# Mutating a nanobody against a bacterial four-helix bundle protein

The starting design was a nanobody that set all three binding loops (CDR1, CDR2 and CDR3) against a bacterial four-helix bundle protein. All structures and outcomes here were computed, and none was confirmed by experiment.

Target: MGNFKDLKAWQHARKLAILSKGAIACLPESERYALADQWRRAAYSVALNIAEGASRRGIKDFRKYLDIARSSLHEVEAILDLVAALDYFRPEDLAQIHAVRQECARTVYGLLRRLPDGPRQPGR

Starting nanobody: QVQLQESGGGLVQAGGSLRLSCAASGSGIWIYEMGWYRQAPGKQRELVAHSIMFEDINYADSVKGRFTISRDNAKNTVYLQMNSLKPEDTAVYYCNAGDLEDDDPDYDYWGQGTQVTVSS

Here is the predicted structure of the unmutated complex.
């Protein structure tokens, strides 16, 4: 594979991690080792799994790590819904994080849809 | 955004060989599905060969065993080696880059084409 920094998916995931760090710092102390910790791990997991997948020697392995990143993106989405429901943030405070998460998810889904999912066609 | 420039076309006798090149700029090609298409006069554009990364390579039945697509990511270039050429291979050959991270076909990138003419 090539340099993971070429992937828009990774660029979006990196930005998601940076924005998440800022928002996590605004959570109450009671969440430091609970929701804040969970959020940080999920956001890092997106970026790190995209990078790991891009370093693998095969499309099948790349897809495997992209699936993990997809799961972590769903976890971030759920966390964003929870922190709004718990009144830790107003909706407008999370708008940029939501937008970046959506761009990251769109590019990850694009890769998963376009990369072959199985044996090559006959005649190759 | 990637820009594509084909070269290497020309006139060749049947049975001969040509190597087409597609130089890309603006973006690294490893993140694209790279392909060669051709369009003969009065016919629809058809896929000749395409490649996703170095592992998933597919050819049209009419060119299998004669044509080989390859990439050089360091030179940001895709090649089509065309051997045992036939008059039926006469066409304008186009390089294509499909963005793997975007599934909207309106965001595919095309070169301007290079003419290949195979004489009997």
């Amino acid at each position: 594979m090539g340099n993971f920094k070429d992937l828009k998916a990774w660029q979006h995931a990196r930005k998601l991690a940076i924005l998440s760090k800022g928002a996590i710092a605004c959570l109450p102390e009671s969440e430091r080792y609970a929701l804040a910790d969970q959020w940080r791990r999920a956001a890092y997991s997106v970026a790190l799994n995209i990078a790991e997948g891009a370093s693998r020697r095969g499309i099948k392995d790349f897809r495997k790590y992209l699936d993990i990143a997809r799961s972590s993106l769903h976890e971030v989405e759920a966390i964003l819904d929870l922190v709004a429901a718990l009144d830790y943030f107003r909706p407008e405070d999370l708008a940029q994080i939501h937008a970046v998460r959506q761009e990251c998810a769109r590019t990850v889904y694009g890769l998963l849809r376009r990369l072959p999912d199985g044996p090559r066609q006959p005649g190759r | 955004q990637v820009q594509l420039q084909e070269s290497g076309g020309g006139l060749v006798q049947a049975g001969g060989s040509l190597r087409l090149s597609c130089a890309a700029s603006g973006s690294g090609i490893w993140i694209y599905e790279m392909g060669w298409y051709r369009q003969a006069p009065g016919k629809q554009r058809e896929l000749v060969a395409h490649s996703i990364m170095f592992e998933d390579i597919n050819y049209a039945d009419s060119v299998k065993g004669r044509f080989t697509i390859s990439r050089d990511n360091a030179k940001n270039t895709v090649y089509l080696q065309m051997n045992s050429l036939k008059p039926e291979d006469t066409a304008v050959y186009y390089c294509n880059a499909g963005d793997l991270e975007d599934d909207d076909p309106d965001y595919d990138y095309w070169g301007q084409g290079t003419q290949v003419t195979v004489s009997s």

Numbering is sequential along each chain, not an antibody scheme. In CDR1, Trp30 and Ile31 lay against the target's N-terminal segment. CDR2 reached target Ile59, Phe62 and Pro116. The acidic CDR3 met a basic patch formed by target Lys8, Arg113 and Arg114. Each variant was built on, and compared with, the best design so far, called the baseline.

## 1. Asp102Glu

Asp102Glu left predicted affinity about the same and was not kept. The longer side chain added salt bridges to target Lys8 and Arg106, while the backbone hydrogen bond to Arg114 persisted. Such charge pairs may gain little when they compete with water.

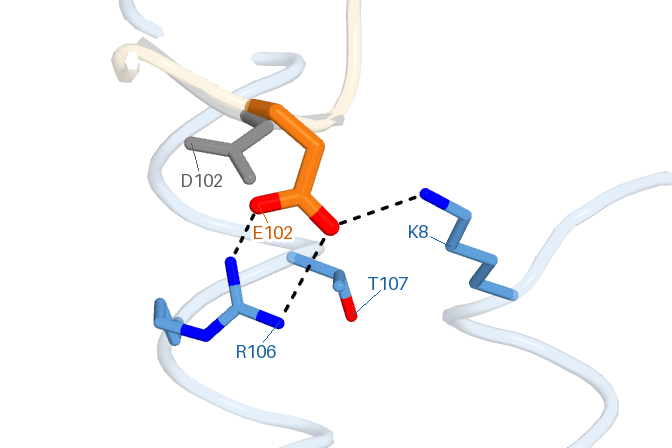
Asp102Glu, with the old side chain gray, the new one orange, and target Lys8, Arg106 and Thr107 blue. Dashes in these pictures mark polar contacts in a single prediction; a bond that most other predictions lack is treated as absent in the text.

## 2. Phe54Trp, Glu55Phe, Asp102Lys

Phe54Trp, Glu55Phe and Asp102Lys together ranked worse, and the variant could not be placed reliably. Binder Glu55 had hydrogen-bonded to the backbone of target Ile59. Losing that bond, or bringing lysine toward the basic patch, may have contributed.

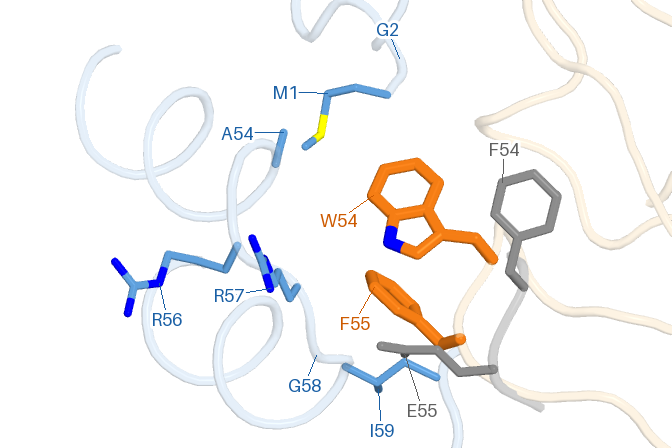
Glu55Phe and Phe54Trp near target Arg56, Gly58 and Ile59.

## 3. Trp30Phe, Glu33Asp, Asp103Pro

With Trp30Phe, Glu33Asp and Asp103Pro, the modelled interaction got stronger, and all three entered the baseline. Phe30 lacked tryptophan's hydrogen bond to target Asp6, and Asp33 lost the salt bridge to target Arg114. Pro103 traded a salt bridge with target Arg113 for a backbone hydrogen bond and rested against target Arg106 and Tyr109. The pose also shifted, and no single mutation could be credited.

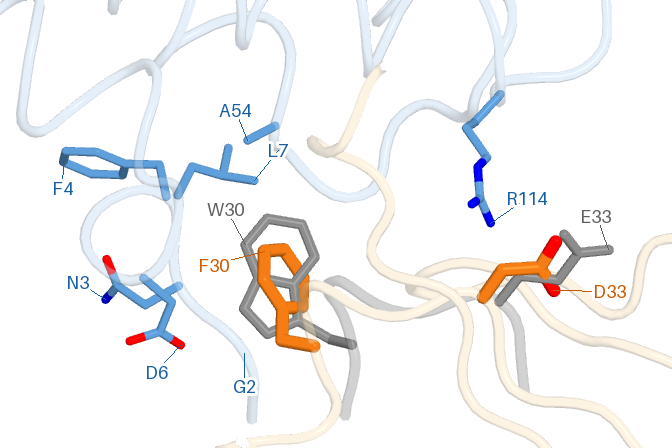
Trp30Phe and Glu33Asp with target Asn3, Asp6, Leu7 and Arg114.

## 4. Phe30Ile, Gly98Glu, Asp99Thr, Pro105Phe

The predicted effect of Phe30Ile, Gly98Glu, Asp99Thr and Pro105Phe was strongly negative. The mutations removed the ring beside target Leu7 and the acid paired with target Lys8, and added bulk near target Arg114. Without a dependable pose, the cause stayed uncertain.

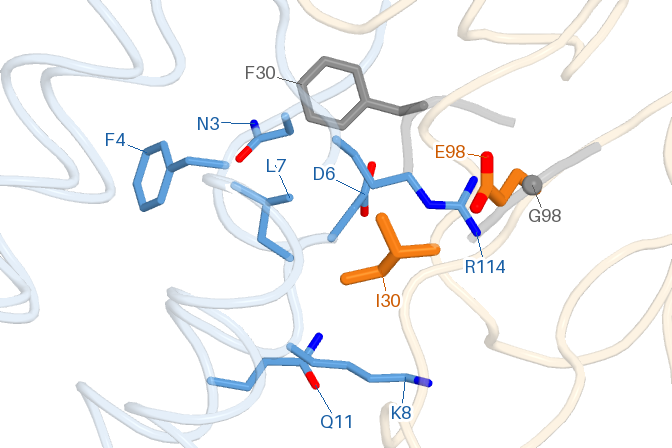
Phe30Ile and Gly98Glu laid onto the earlier pose, near target Leu7, Lys8 and Arg114.

## 5. Phe30Gly, Phe54Tyr, Leu100Ile

Phe30Gly, Phe54Tyr and Leu100Ile lowered predicted affinity. Gly30 gave up the contacts with target Gly2, Asn3 and Leu7. That loss may have outweighed Tyr54's new hydrogen bond to the backbone of target Met1 and Ile100's packing against target Leu111 and Arg114.

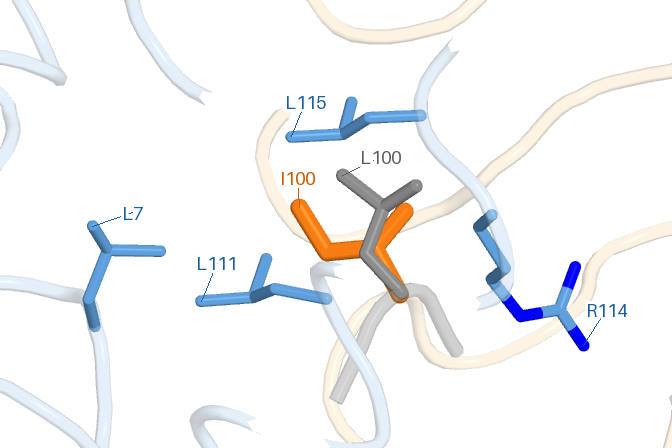
Leu100Ile among target Leu7, Leu111, Arg114 and Leu115.

## 6. Ile31Ser

Ile31Ser was predicted to boost binding and was carried forward. Isoleucine had leaned on target Asp6 and Leu7, whereas serine only grazed Leu7. The pose shifted, bringing binder Phe54 onto target Gly58 and Ile59, so the benefit may have come from a better fit elsewhere.

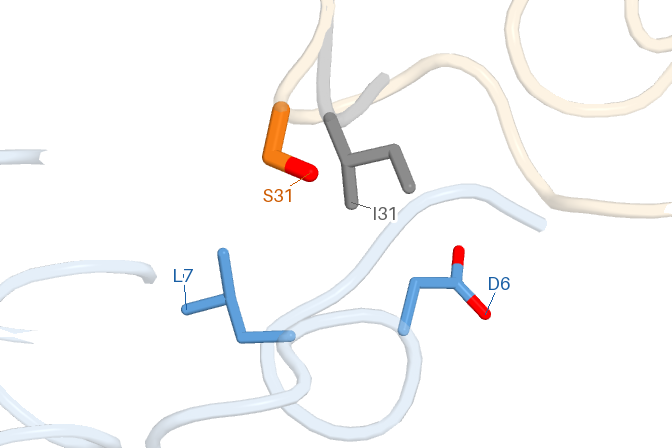
Ile31Ser beside target Asp6 and Leu7.

## 7. Leu100Phe

Leu100Phe ranked worse. Phenylalanine kept leucine's backbone hydrogen bond with target Leu111 and its contact with Arg114, and also reached target Leu115. Binder Pro103 lost touch with target Gly110, suggesting that the ring disturbed how CDR3 sat.

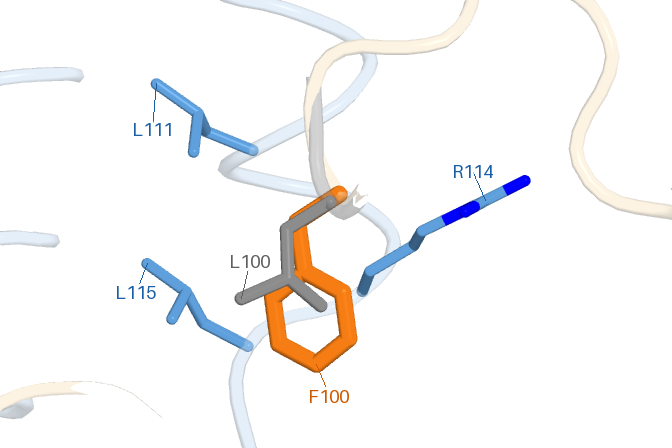
Leu100Phe against target Leu111, Arg114 and Leu115.

## 8. Leu100Asn

Leu100Asn weakened the modelled interaction. Asparagine preserved the contacts with target Leu111 and Arg114 and added Leu115. A polar amide probably suited these leucine-rich surroundings less well than a hydrocarbon side chain.

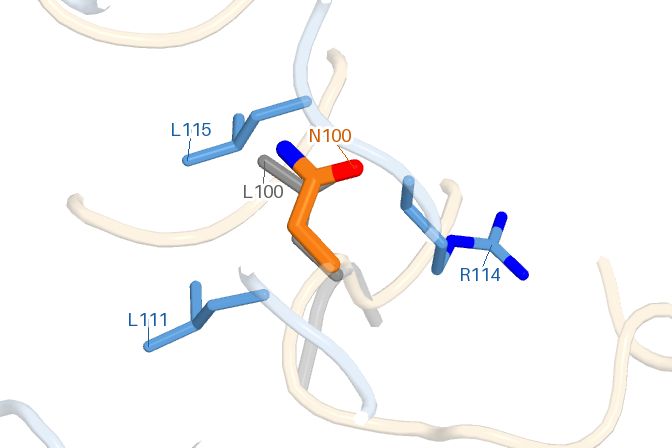
Leu100Asn beside target Leu111, Arg114 and Leu115.

## 9. Leu100His

With Leu100His, predicted affinity was far lower, and no trustworthy pose emerged. A polar ring may have fitted poorly where leucine had met target Leu111 and Arg114, but there were no reliable contacts to confirm this.

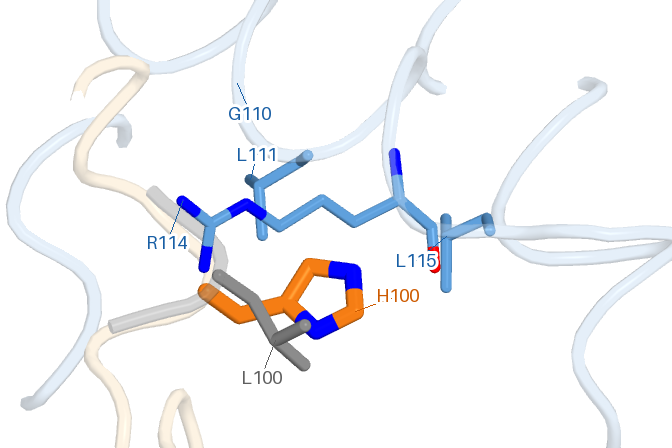
Leu100His with target Gly110, Leu111, Arg114 and Leu115.

## 10. Leu100Pro

Leu100Pro was predicted to diminish binding sharply. Proline touched target Leu111 and Arg114, but the backbone hydrogen bond with Leu111 disappeared, and binder Pro103 left target Tyr109 and Gly110. Proline lacks an amide hydrogen and restricts the backbone, either of which could explain the disruption.

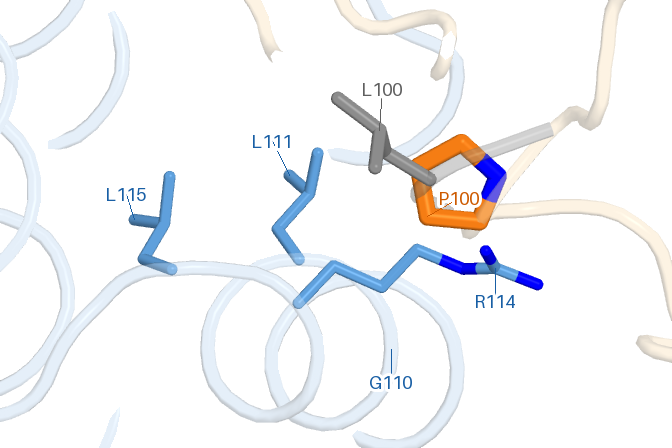
Leu100Pro near target Gly110, Leu111 and Arg114.

## 11. Ser31Gly, Asp56Tyr, Pro103Asp, Pro105Glu

The combined predicted effect of Ser31Gly, Asp56Tyr, Pro103Asp and Pro105Glu was neutral, so the baseline stood. Tyr56 extended beyond target Ile59 to Pro116 and Arg120. Meanwhile, Asp103 lost proline's contacts with target Arg106 and Gly110, and Glu105 only brushed target Arg114. Gains and losses may have cancelled.

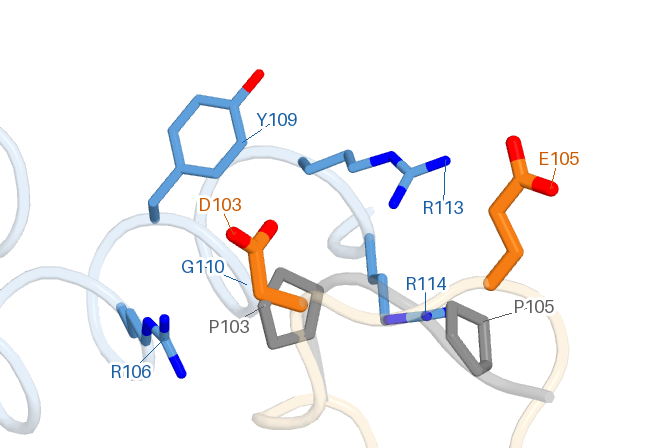
Pro103Asp and Pro105Glu along target Arg106, Tyr109, Arg113 and Arg114.

## 12. Ser31Val, Ile52Leu, Leu100Met, Asp102Glu

The variant carrying Ser31Val, Ile52Leu, Leu100Met and Asp102Glu ranked worse. Val31 settled against target Asp6 and Leu7, Leu52 kept isoleucine's partners, Met100 reached target Leu115, and Glu102 paired with target Arg106. These contacts did not explain the decline, although the single mutations at position 100 made losing leucine a plausible cause.

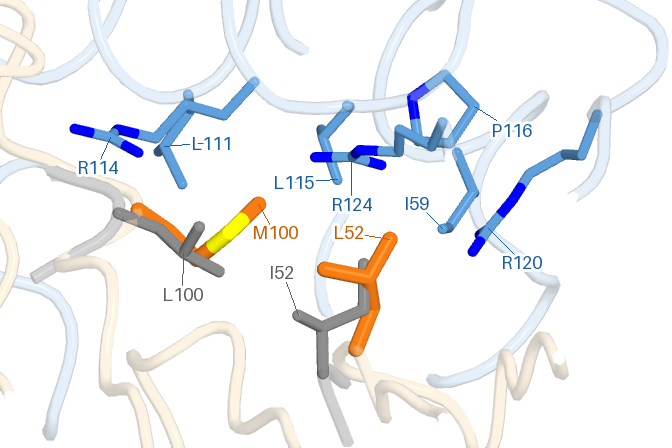
Leu100Met and Ile52Leu with target Ile59, Leu111, Leu115 and Pro116.

## 13. Ser31Thr

Ser31Thr ranked about level with the baseline and was not adopted. Threonine restored packing against target Asp6 and Leu7, but the pose shifted and other contacts were exchanged, with binder Phe54 leaving target Gly58. Closer contact at position 31 apparently brought no net benefit.

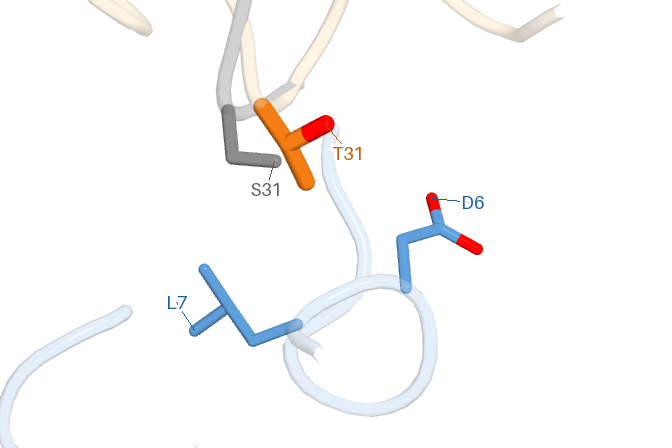
Ser31Thr next to target Asp6 and Leu7.

## 14. Phe54Val

Predicted affinity fell with Phe54Val. The ring had spanned target Ala54, Gly58, Ile59 and Phe62, whereas valine made no lasting contact, probably because it was too short. A regained hydrogen bond from binder Glu55 to the backbone of target Ile59 did not compensate.

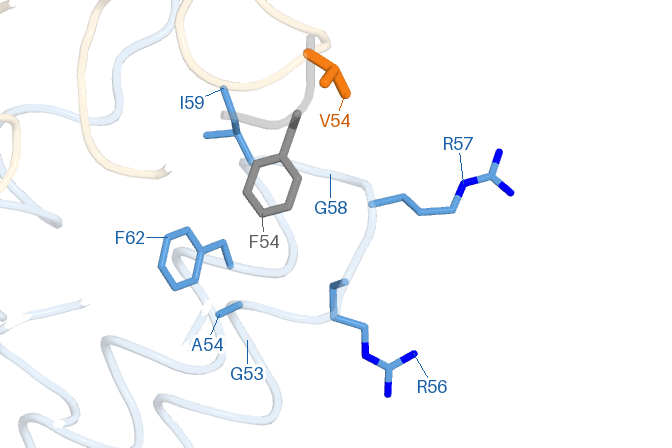
Phe54Val facing target Ala54, Gly58, Ile59 and Phe62.

## 15. Phe54Trp, Leu100Phe, Glu101Arg, Asp104Ser

Phe54Trp, Leu100Phe, Glu101Arg and Asp104Ser ranked far worse together and left the pose unresolved. Glu101 had hydrogen-bonded to the backbone of target Lys8 and Ala9, and Asp104 had formed a salt bridge with target Arg113. Removing both acids and adding arginine beside a basic surface probably compounded the cost of Leu100Phe.

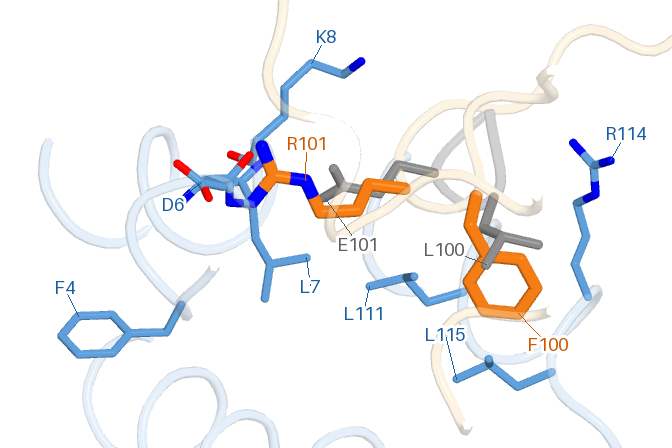
Glu101Arg and Leu100Phe laid onto the earlier pose, near target Leu7, Lys8 and Leu111.

## 16. Asp56Phe, Leu100Met, Glu101Ser

After Asp56Phe, Leu100Met and Glu101Ser, the modelled interaction was much weaker. The nanobody took a different pose, with Phe56 against target Arg56, Gly58, Ile59 and Phe62. Met100 lacked the backbone bond with target Leu111, and Ser101 replaced glutamate's network with only a backbone bond to target Lys8. CDR3 had probably lost its anchorage.

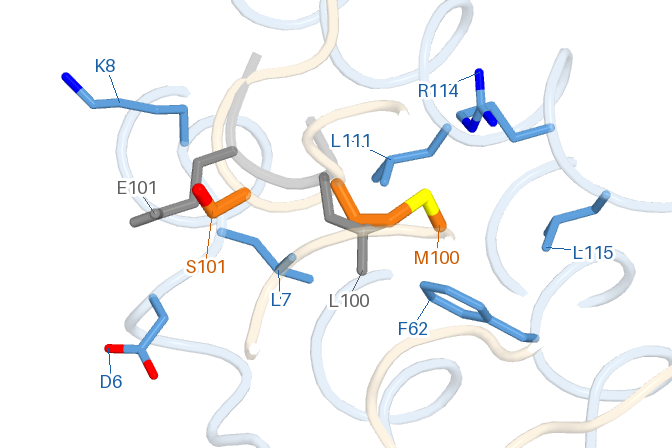
Glu101Ser and Leu100Met near target Lys8, Leu111 and Arg114, with the old binder laid onto the new pose.

## 17. Gly28Ser, Glu55Asp, Asp56Tyr, Asp102Glu

Gly28Ser, Glu55Asp, Asp56Tyr and Asp102Glu raised predicted affinity, and all were kept. Ser28 added a hydrogen bond to target Asp6, Tyr56 reached from target Ile59 to Pro116, and Glu102 gained a salt bridge to target Arg106 and a backbone hydrogen bond to Arg114. Position 55 still made no steady contact. Credit could not be divided, and Asp102Glu alone had been neutral in the starting design.

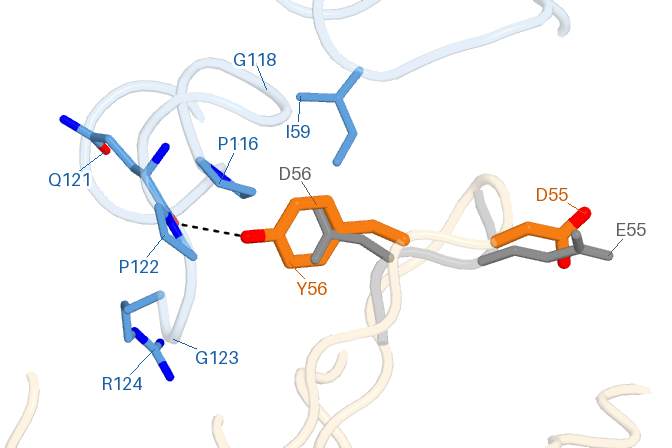
Asp56Tyr and Glu55Asp with target Ile59, Pro116 and Gln121.

## What this target wants from a binder

Variant 17 was the best overall, ranking far better than the start, with a confidently predicted interface. It carried Gly28Ser, Trp30Phe, Ile31Ser, Glu33Asp, Glu55Asp, Asp56Tyr, Asp102Glu and Asp103Pro.

Final nanobody: QVQLQESGGGLVQAGGSLRLSCAASGSSIFSYDMGWYRQAPGKQRELVAHSIMFDYINYADSVKGRFTISRDNAKNTVYLQMNSLKPEDTAVYYCNAGDLEEPDPDYDYWGQGTQVTVSS

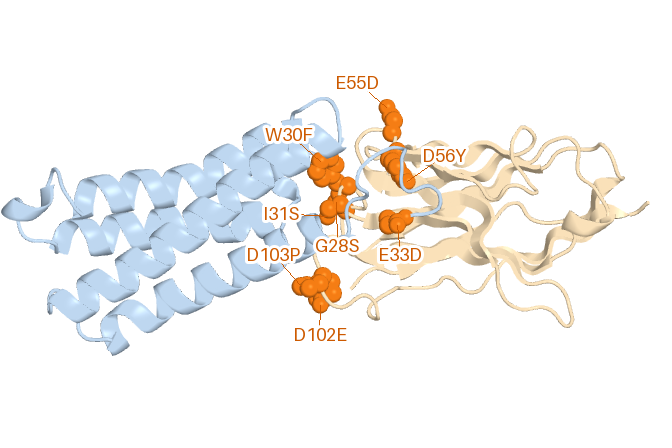
The final complex, with the target pale blue, the binder pale orange, and side chains that differ from the start as orange spheres.

The predictions favored an acidic CDR3 built around Leu100, with its backbone bonded to target Leu111. Around it, Glu101 engaged the backbone of target Lys8 and Ala9, Asp99 and Glu102 paired with target Lys8 and Arg106, and Pro103 lay against the helix. They also favored phenylalanine at binder position 54, facing target Ile59 and Phe62, and a small residue such as serine at 31. Support for binder Ser28, Phe30, Tyr56, Asp99, Glu101 and Pro103 came only from contacts and combined mutations.

The predictions argued against replacing binder Leu100, shrinking Phe54 to valine and, less certainly, removing the ring at position 30 or putting positive charge into CDR3. Extra contacts alone did not reliably raise predicted affinity.